# Reading a nanobody interface with a four-helix bundle

The target is a four-helix bundle protein from Chloroflexales, and the sequence here may be just one domain of it. The site centres on a short loop and the helix ends that flank it. The binder is a nanobody, numbered sequentially along its chain rather than by an antibody scheme.

Target sequence: MTPFEQQLMERLEDYALRIIAVYNALPDYPASGHQVAQVLGKQLLRSGTSVGANYAEAIRSHSLADKAARQQICIKELEETAYWLRLLVKADLIAALRLESLLAETSELTAIFVASVCKLKNET

Starting nanobody: QVKLEESGGGLVQAGGSLRLSCAASGRTSSLYDMGWFRQTPGKERELVAAIGRTGISIHYADSVKGRFTISRDNAKSTVYLQMNSLKPEDTAVYYCAAYDYLTGKIYWGPGTQVTVSS

This is the structural model for those sequences.
């Protein structure tokens, strides 16, 4: 594993922990918004934590095509995660200013994977 | 398009209290998620507290939990930060922020100085 891959893997683990922190901050006792927060929160947790899991598979791949395919999945999970975060804000289930840095990180990680996939496709 | 103006800053002894106010004009504060940031010289702004449009979603930095309370009065287009048990480490310029979740744009006030003497 290269230093870049190790640093990115650590960054994705930190990202997953930040997603978990958002999930734990959502309303967890019954008001009418509680059920919505639970449903949206589960979707957020799955997609946000799957980014690092898919990257771990990508760095173990022996095929440039499989590396690119796995990192395309990372992009899809990041785009889905951004959607759930925005929806939670729009539904007033979490304060937007708490999420500002996480939304920025989501966008930055997406750009990293887009560039990586583009590079891998040019190498095949 | 929204204009924010903070008030209530000043000099206070450690253990004391201050209440900051942020008045919104041009557009009602109810259109925005609101918050307070602070900055000391040579450091980046840090989030202190955030409150959602309806007042239900609230967040505090760990360093201020239990001492600071954010609230909003949408009828007055005003957001408050009640600061109790102040410490010298709370000395900073405090900025009000408004987040437009439709555009992603953040609007800032000019800031108000809070100085806590030991």

All structures here are computed, and every statement about binding rests on a predicted assessment of the interface, not on a measurement.

On the target, V89 and K90 close one helix, D92 to A95 lie in the loop, and A96, L97, R98 and E100 open the next helix. The nanobody's CDR2 meets the loop, while its CDR3 reaches both helices and its framework residues F37 and L47 rest against target L97. Each trial makes a substitution in the working design, the best so far, and is compared with it.

## Trial 1: A97R

What happens when a CDR3 alanine becomes arginine?

Prediction: A97R is expected to be a far weaker binder. The nanobody's alanine packs against target L97, whereas with arginine no reliable pose emerges. A long, charged side chain probably cannot fit into this greasy contact.

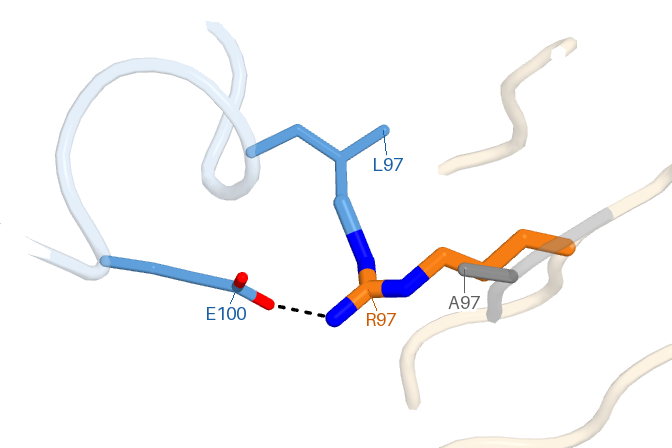
A97R beside target L97 and E100, with the old side chain in gray, the new one in orange and target residues in blue. The close-ups each come from a single predicted structure, whose polar contacts are dashed; the text follows the consensus of the predictions, so the two can differ.

## Trial 2: Y99S

How does the design fare with serine for tyrosine at CDR3 position 99?

Prediction: Y99S scores above the starting sequence and becomes the working design. Tyrosine touches target A96 and L97, and serine keeps only L97. Elsewhere, binder R53 gains packing and a salt bridge with target D92, and binder L102 reaches target K90, although binder S57 leaves target A95. Removing the ring may let the neighbouring loops settle more favorably.

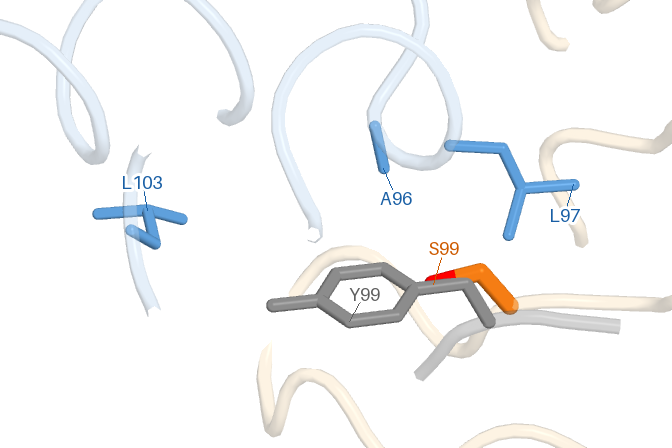
Y99S with target A96, L97 and L103.

## Trial 3: D33S

What follows if a CDR1 aspartate gives way to serine?

Prediction: With D33S, predicted affinity is lower. Both residues pack on target A96 and hydrogen-bond to its backbone, and serine removes a negative charge close to target D92. Yet binder R53 trades its salt bridge with D92 for a backbone hydrogen bond, and binder L102 leaves target K90. The aspartate may help position R53, outweighing any repulsion.

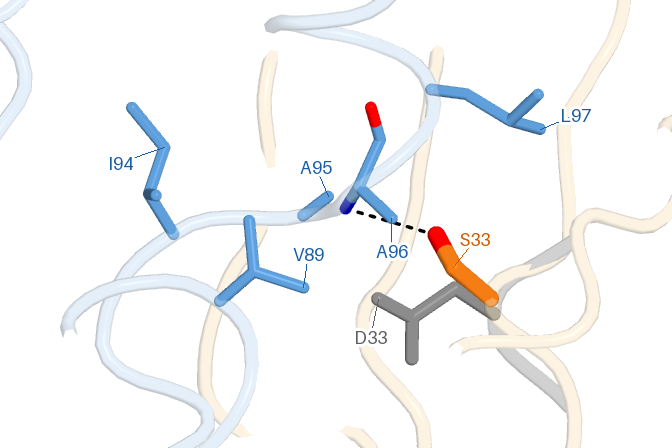
D33S among target V89 and I94 to L97.

## Trial 4: I106G

What does glycine do in place of a CDR3 isoleucine?

Prediction: I106G is predicted to destabilize the complex severely. Isoleucine lies against target L97 and E100, while the glycine variant cannot be placed with confidence. Losing the side chain likely uncovers L97 and loosens CDR3.

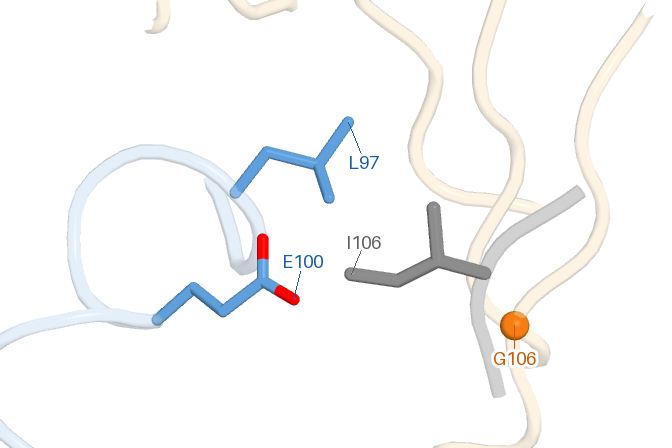
I106G near target L97 and E100.

## Trial 5: D33L

How does leucine compare with aspartate at position 33?

Prediction: D33L scores far below the working design, and its pose is uncertain. Leucine's side chain cannot hydrogen-bond and is bulkier than aspartate or serine, so it probably suits the backbone around target A96 poorly.

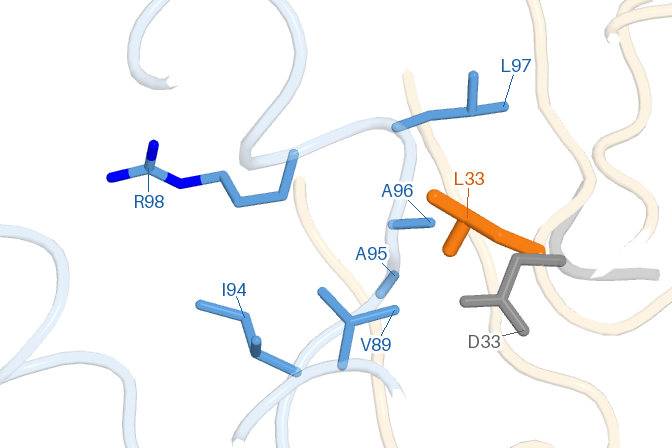
D33L laid onto the earlier design's pose, with target V89 and I94 to R98.

## Trial 6: I56P

What is the effect of proline at CDR2 position 56?

Prediction: I56P is predicted to impair binding heavily, leaving no dependable pose. The isoleucine has no steady contact with the target, so lost contacts do not explain this. Proline restricts the backbone and may distort CDR2.

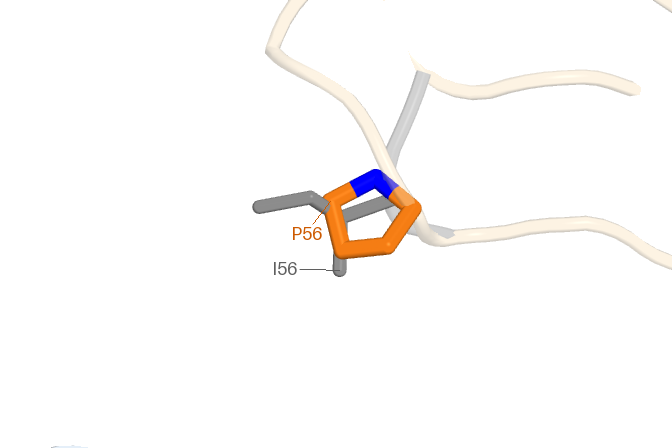
I56P laid onto the earlier design's pose, with no target residue near enough to draw.

## Trial 7: Y101M

What changes when methionine replaces the tyrosine at CDR3 position 101?

Prediction: Y101M is expected to be a weaker binder. Tyrosine packs on target K90, while methionine shifts to target V89. Binder S57 regains target A95, but binder R53 loses its hold on target D92, and binder L102 parts from K90. A flat ring against lysine's hydrocarbon stem may steady this edge of the interface.

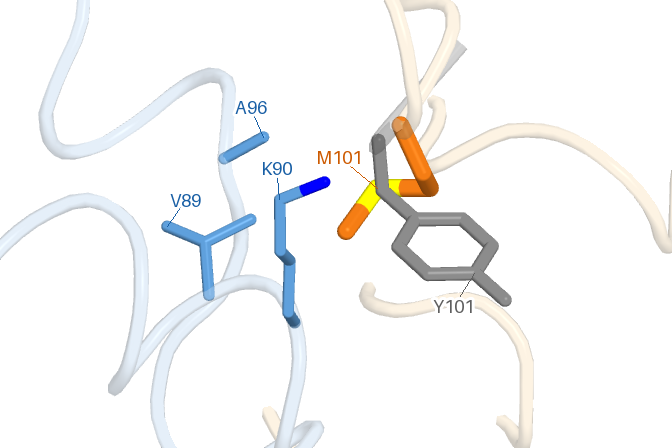
Y101M with target V89, K90 and A96.

## Trial 8: R53K

How do lysine and arginine compare at CDR2 position 53?

Prediction: R53K lowers predicted affinity. Arginine hydrogen-bonds to the backbone of target V89, packs on target D92 and forms a salt bridge with it. Lysine only grazes V89, K90 and D92, and binder L102 also loses target K90. The charge is unchanged, so arginine's reach and its broad, hydrogen-bonding tip appear to matter.

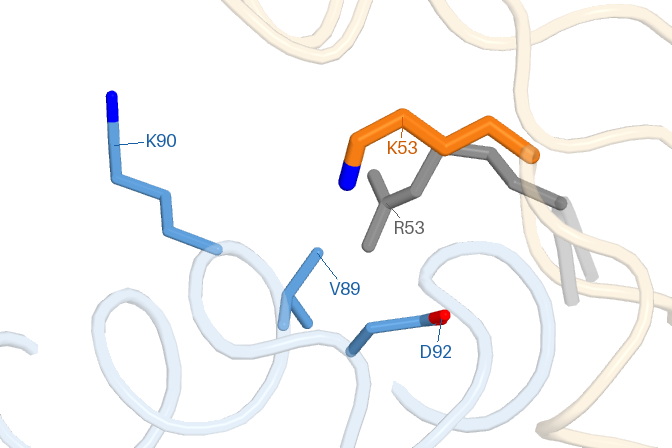
R53K facing target V89, K90 and D92.

## Trial 9: H59P

What comes of exchanging a CDR2 histidine for proline?

Prediction: H59P scores far below the working design. Histidine packs on target R98 and hydrogen-bonds to it, whereas proline yields no trustworthy pose. The cause could be the missing contact, a disturbed backbone, or both.

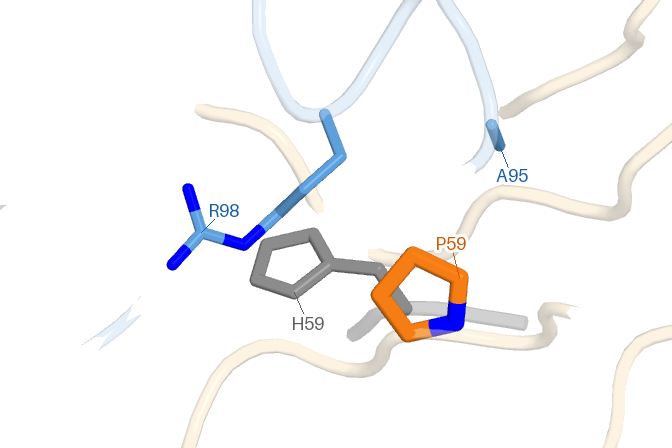
H59P near target A95 and R98.

## Trial 10: L102R

What does arginine do in place of leucine at CDR3 position 102?

Prediction: L102R is predicted to improve binding and joins Y99S in the working design. Leucine packs on target K90, which arginine only brushes, while binder D33 gains packing on target A95. These contacts do not readily explain the gain, especially with a new positive charge near a lysine.

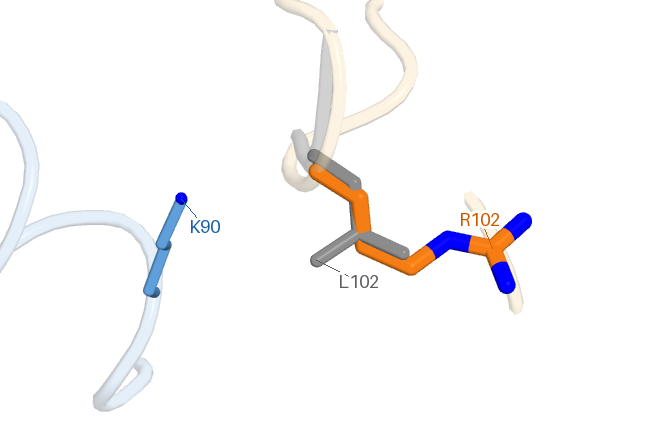
L102R beside target K90.

## Trial 11: G52L

What happens when a CDR2 glycine becomes leucine?

Prediction: G52L is expected to be a much weaker binder, with no convincing pose. Glycine lightly touches target D92 and A95. Having no side chain may be exactly what lets CDR2 approach the target loop so closely.

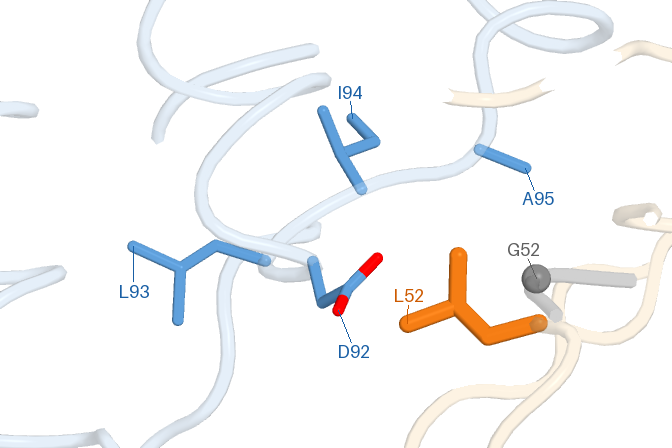
G52L against the target loop from D92 to A95.

## Trial 12: S57A

What is the effect of removing the hydroxyl at CDR2 position 57?

Prediction: S57A leaves predicted affinity about the same, and the working design keeps serine. Either residue packs on target I94, which suggests that the hydroxyl contributes little in this design.

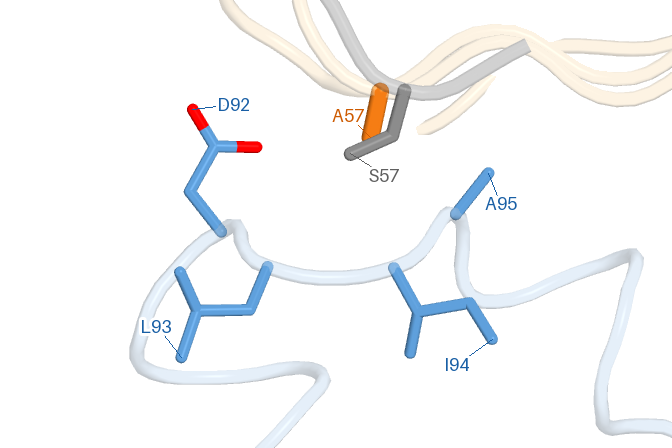
S57A alongside target D92 to A95.

## Trial 13: G52Y

How does position 52 respond to tyrosine?

Prediction: G52Y is predicted to destabilize the complex greatly. As with leucine, glycine's close approach to the target loop gives way to an uncertain pose. Aliphatic and aromatic bulk fare alike, pointing to a lack of room.

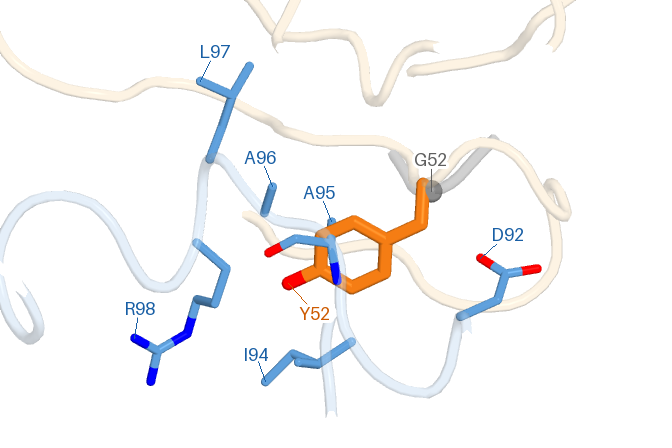
G52Y laid onto the earlier design's pose, with target D92 and I94 to R98.

## Trial 14: I106W

What follows from tryptophan at position 106?

Prediction: With I106W, predicted affinity is far lower. Isoleucine's packing on target L97 and E100 is replaced by no reliable arrangement. Taken with the glycine result, this suggests a space that needs filling but cannot take a large ring.

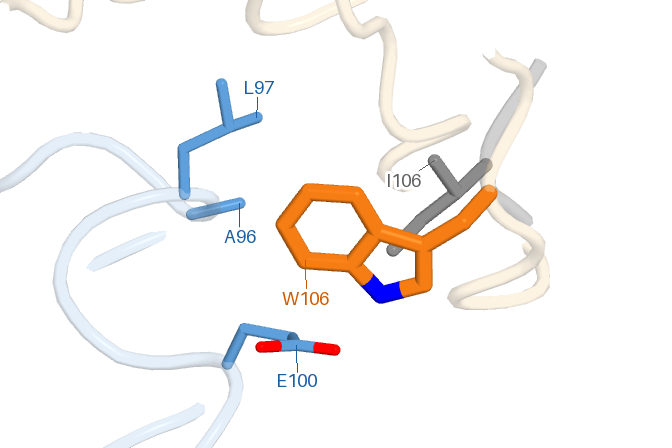
I106W with target A96, L97 and E100.

## Trial 15: S99V

How does valine compare with serine at position 99?

Prediction: S99V is predicted to impair binding sharply. Valine touches target A96 as well as L97, and binder S57 gains hydrogen bonds to the backbone of target D92 and I94. However, binder A50 and I106 both lose L97. Valine and the original tyrosine each reach A96 and each score below serine, so extra bulk here may hinder packing around L97.

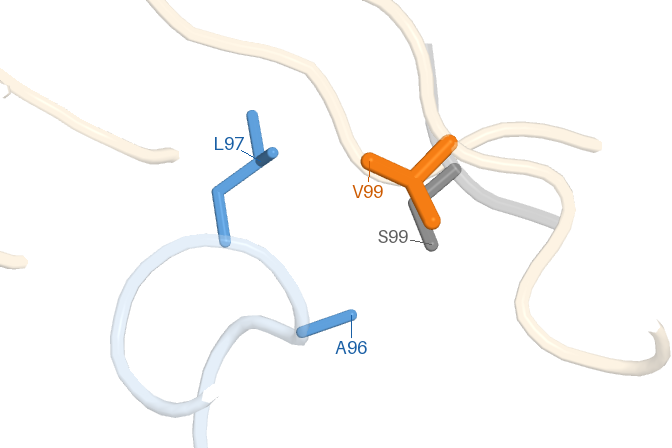
S99V next to target A96 and L97.

## Trial 16: Y101R

What does arginine bring to position 101?

Prediction: Y101R scores below the working design. It gives up tyrosine's contact with target K90 for packing on target V89, a hydrogen bond to that residue's backbone and a salt bridge with target D92. Meanwhile, binder D33 loses its packing on target A95 and its hydrogen bond to A96, and binder A50 leaves target L97. Like methionine, arginine abandons K90, and its new contacts apparently cannot offset the losses elsewhere.

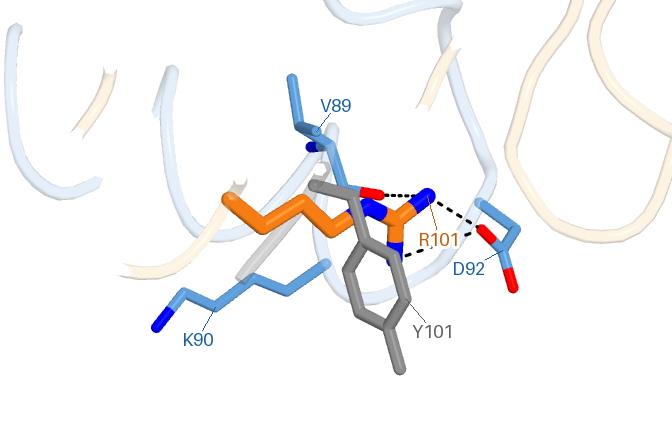
Y101R with target V89, K90 and D92.

## Trial 17: I56R

How does arginine compare with isoleucine at position 56?

Prediction: I56R is expected to be a stronger binder and enters the working design. Where isoleucine has no steady partner, arginine forms a salt bridge with target D92 and hydrogen-bonds to the backbone of target S32, in a separate loop. It likely extends the interface without the backbone restriction that proline imposes.

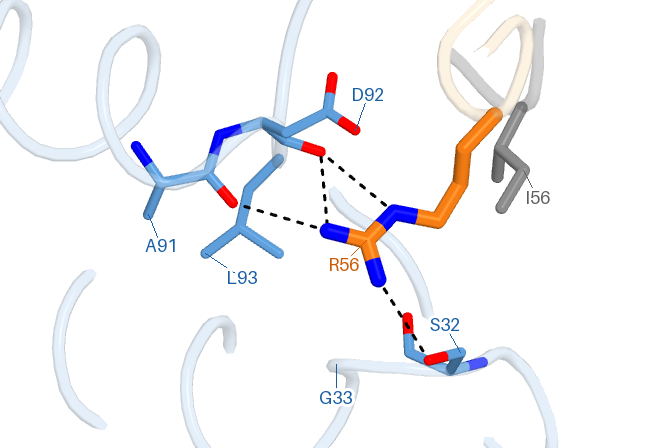
I56R with target S32, G33 and A91 to L93.

## What this target wants from a binder

The best design overall is I56R+Y99S+L102R. Its predicted affinity is far higher than that of the starting nanobody, though the modelled interface is only moderately confident.

Final sequence: QVKLEESGGGLVQAGGSLRLSCAASGRTSSLYDMGWFRQTPGKERELVAAIGRTGRSIHYADSVKGRFTISRDNAKSTVYLQMNSLKPEDTAVYYCAASDYRTGKIYWGPGTQVTVSS

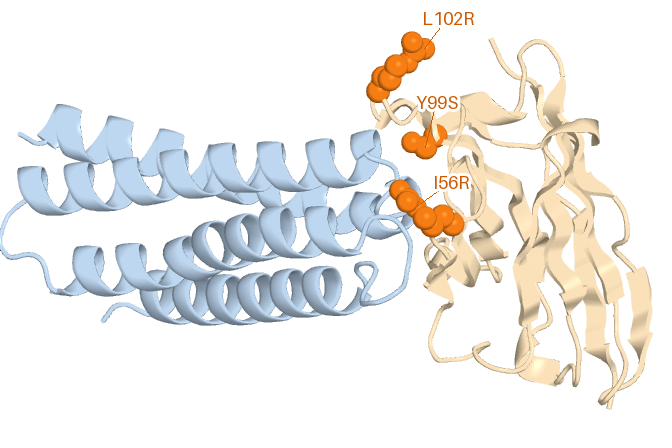
The whole final complex, with the target in pale blue, the binder in pale orange and the side chains that differ from the start as orange spheres.

The predictions favor a snug, largely hydrophobic cradle for target L97, formed by binder F37, L47, A50, A97, S99 and I106. Within it, they prefer small residues at 97 and 99 and a medium-sized aliphatic one at 106.

Around target D92, they favor arginines at binder positions 53 and 56, each pairing with the acid and also hydrogen-bonding to target backbone. Binder T54 adds its own hydrogen bond to D92. The preferred supporting residues in the binder are aspartate at 33 against target A96, tyrosine at 101 against target K90 and histidine at 59 against target R98. Arginine at 102 is favored for unclear reasons, and serine and alanine perform similarly at 57.

The predictions argue against bulk at binder positions 52, 97 and 99, leucine at 33, glycine or tryptophan at 106, and proline at 56 or 59. They favor new contacts at the rim, provided the packing around target L97 stays intact.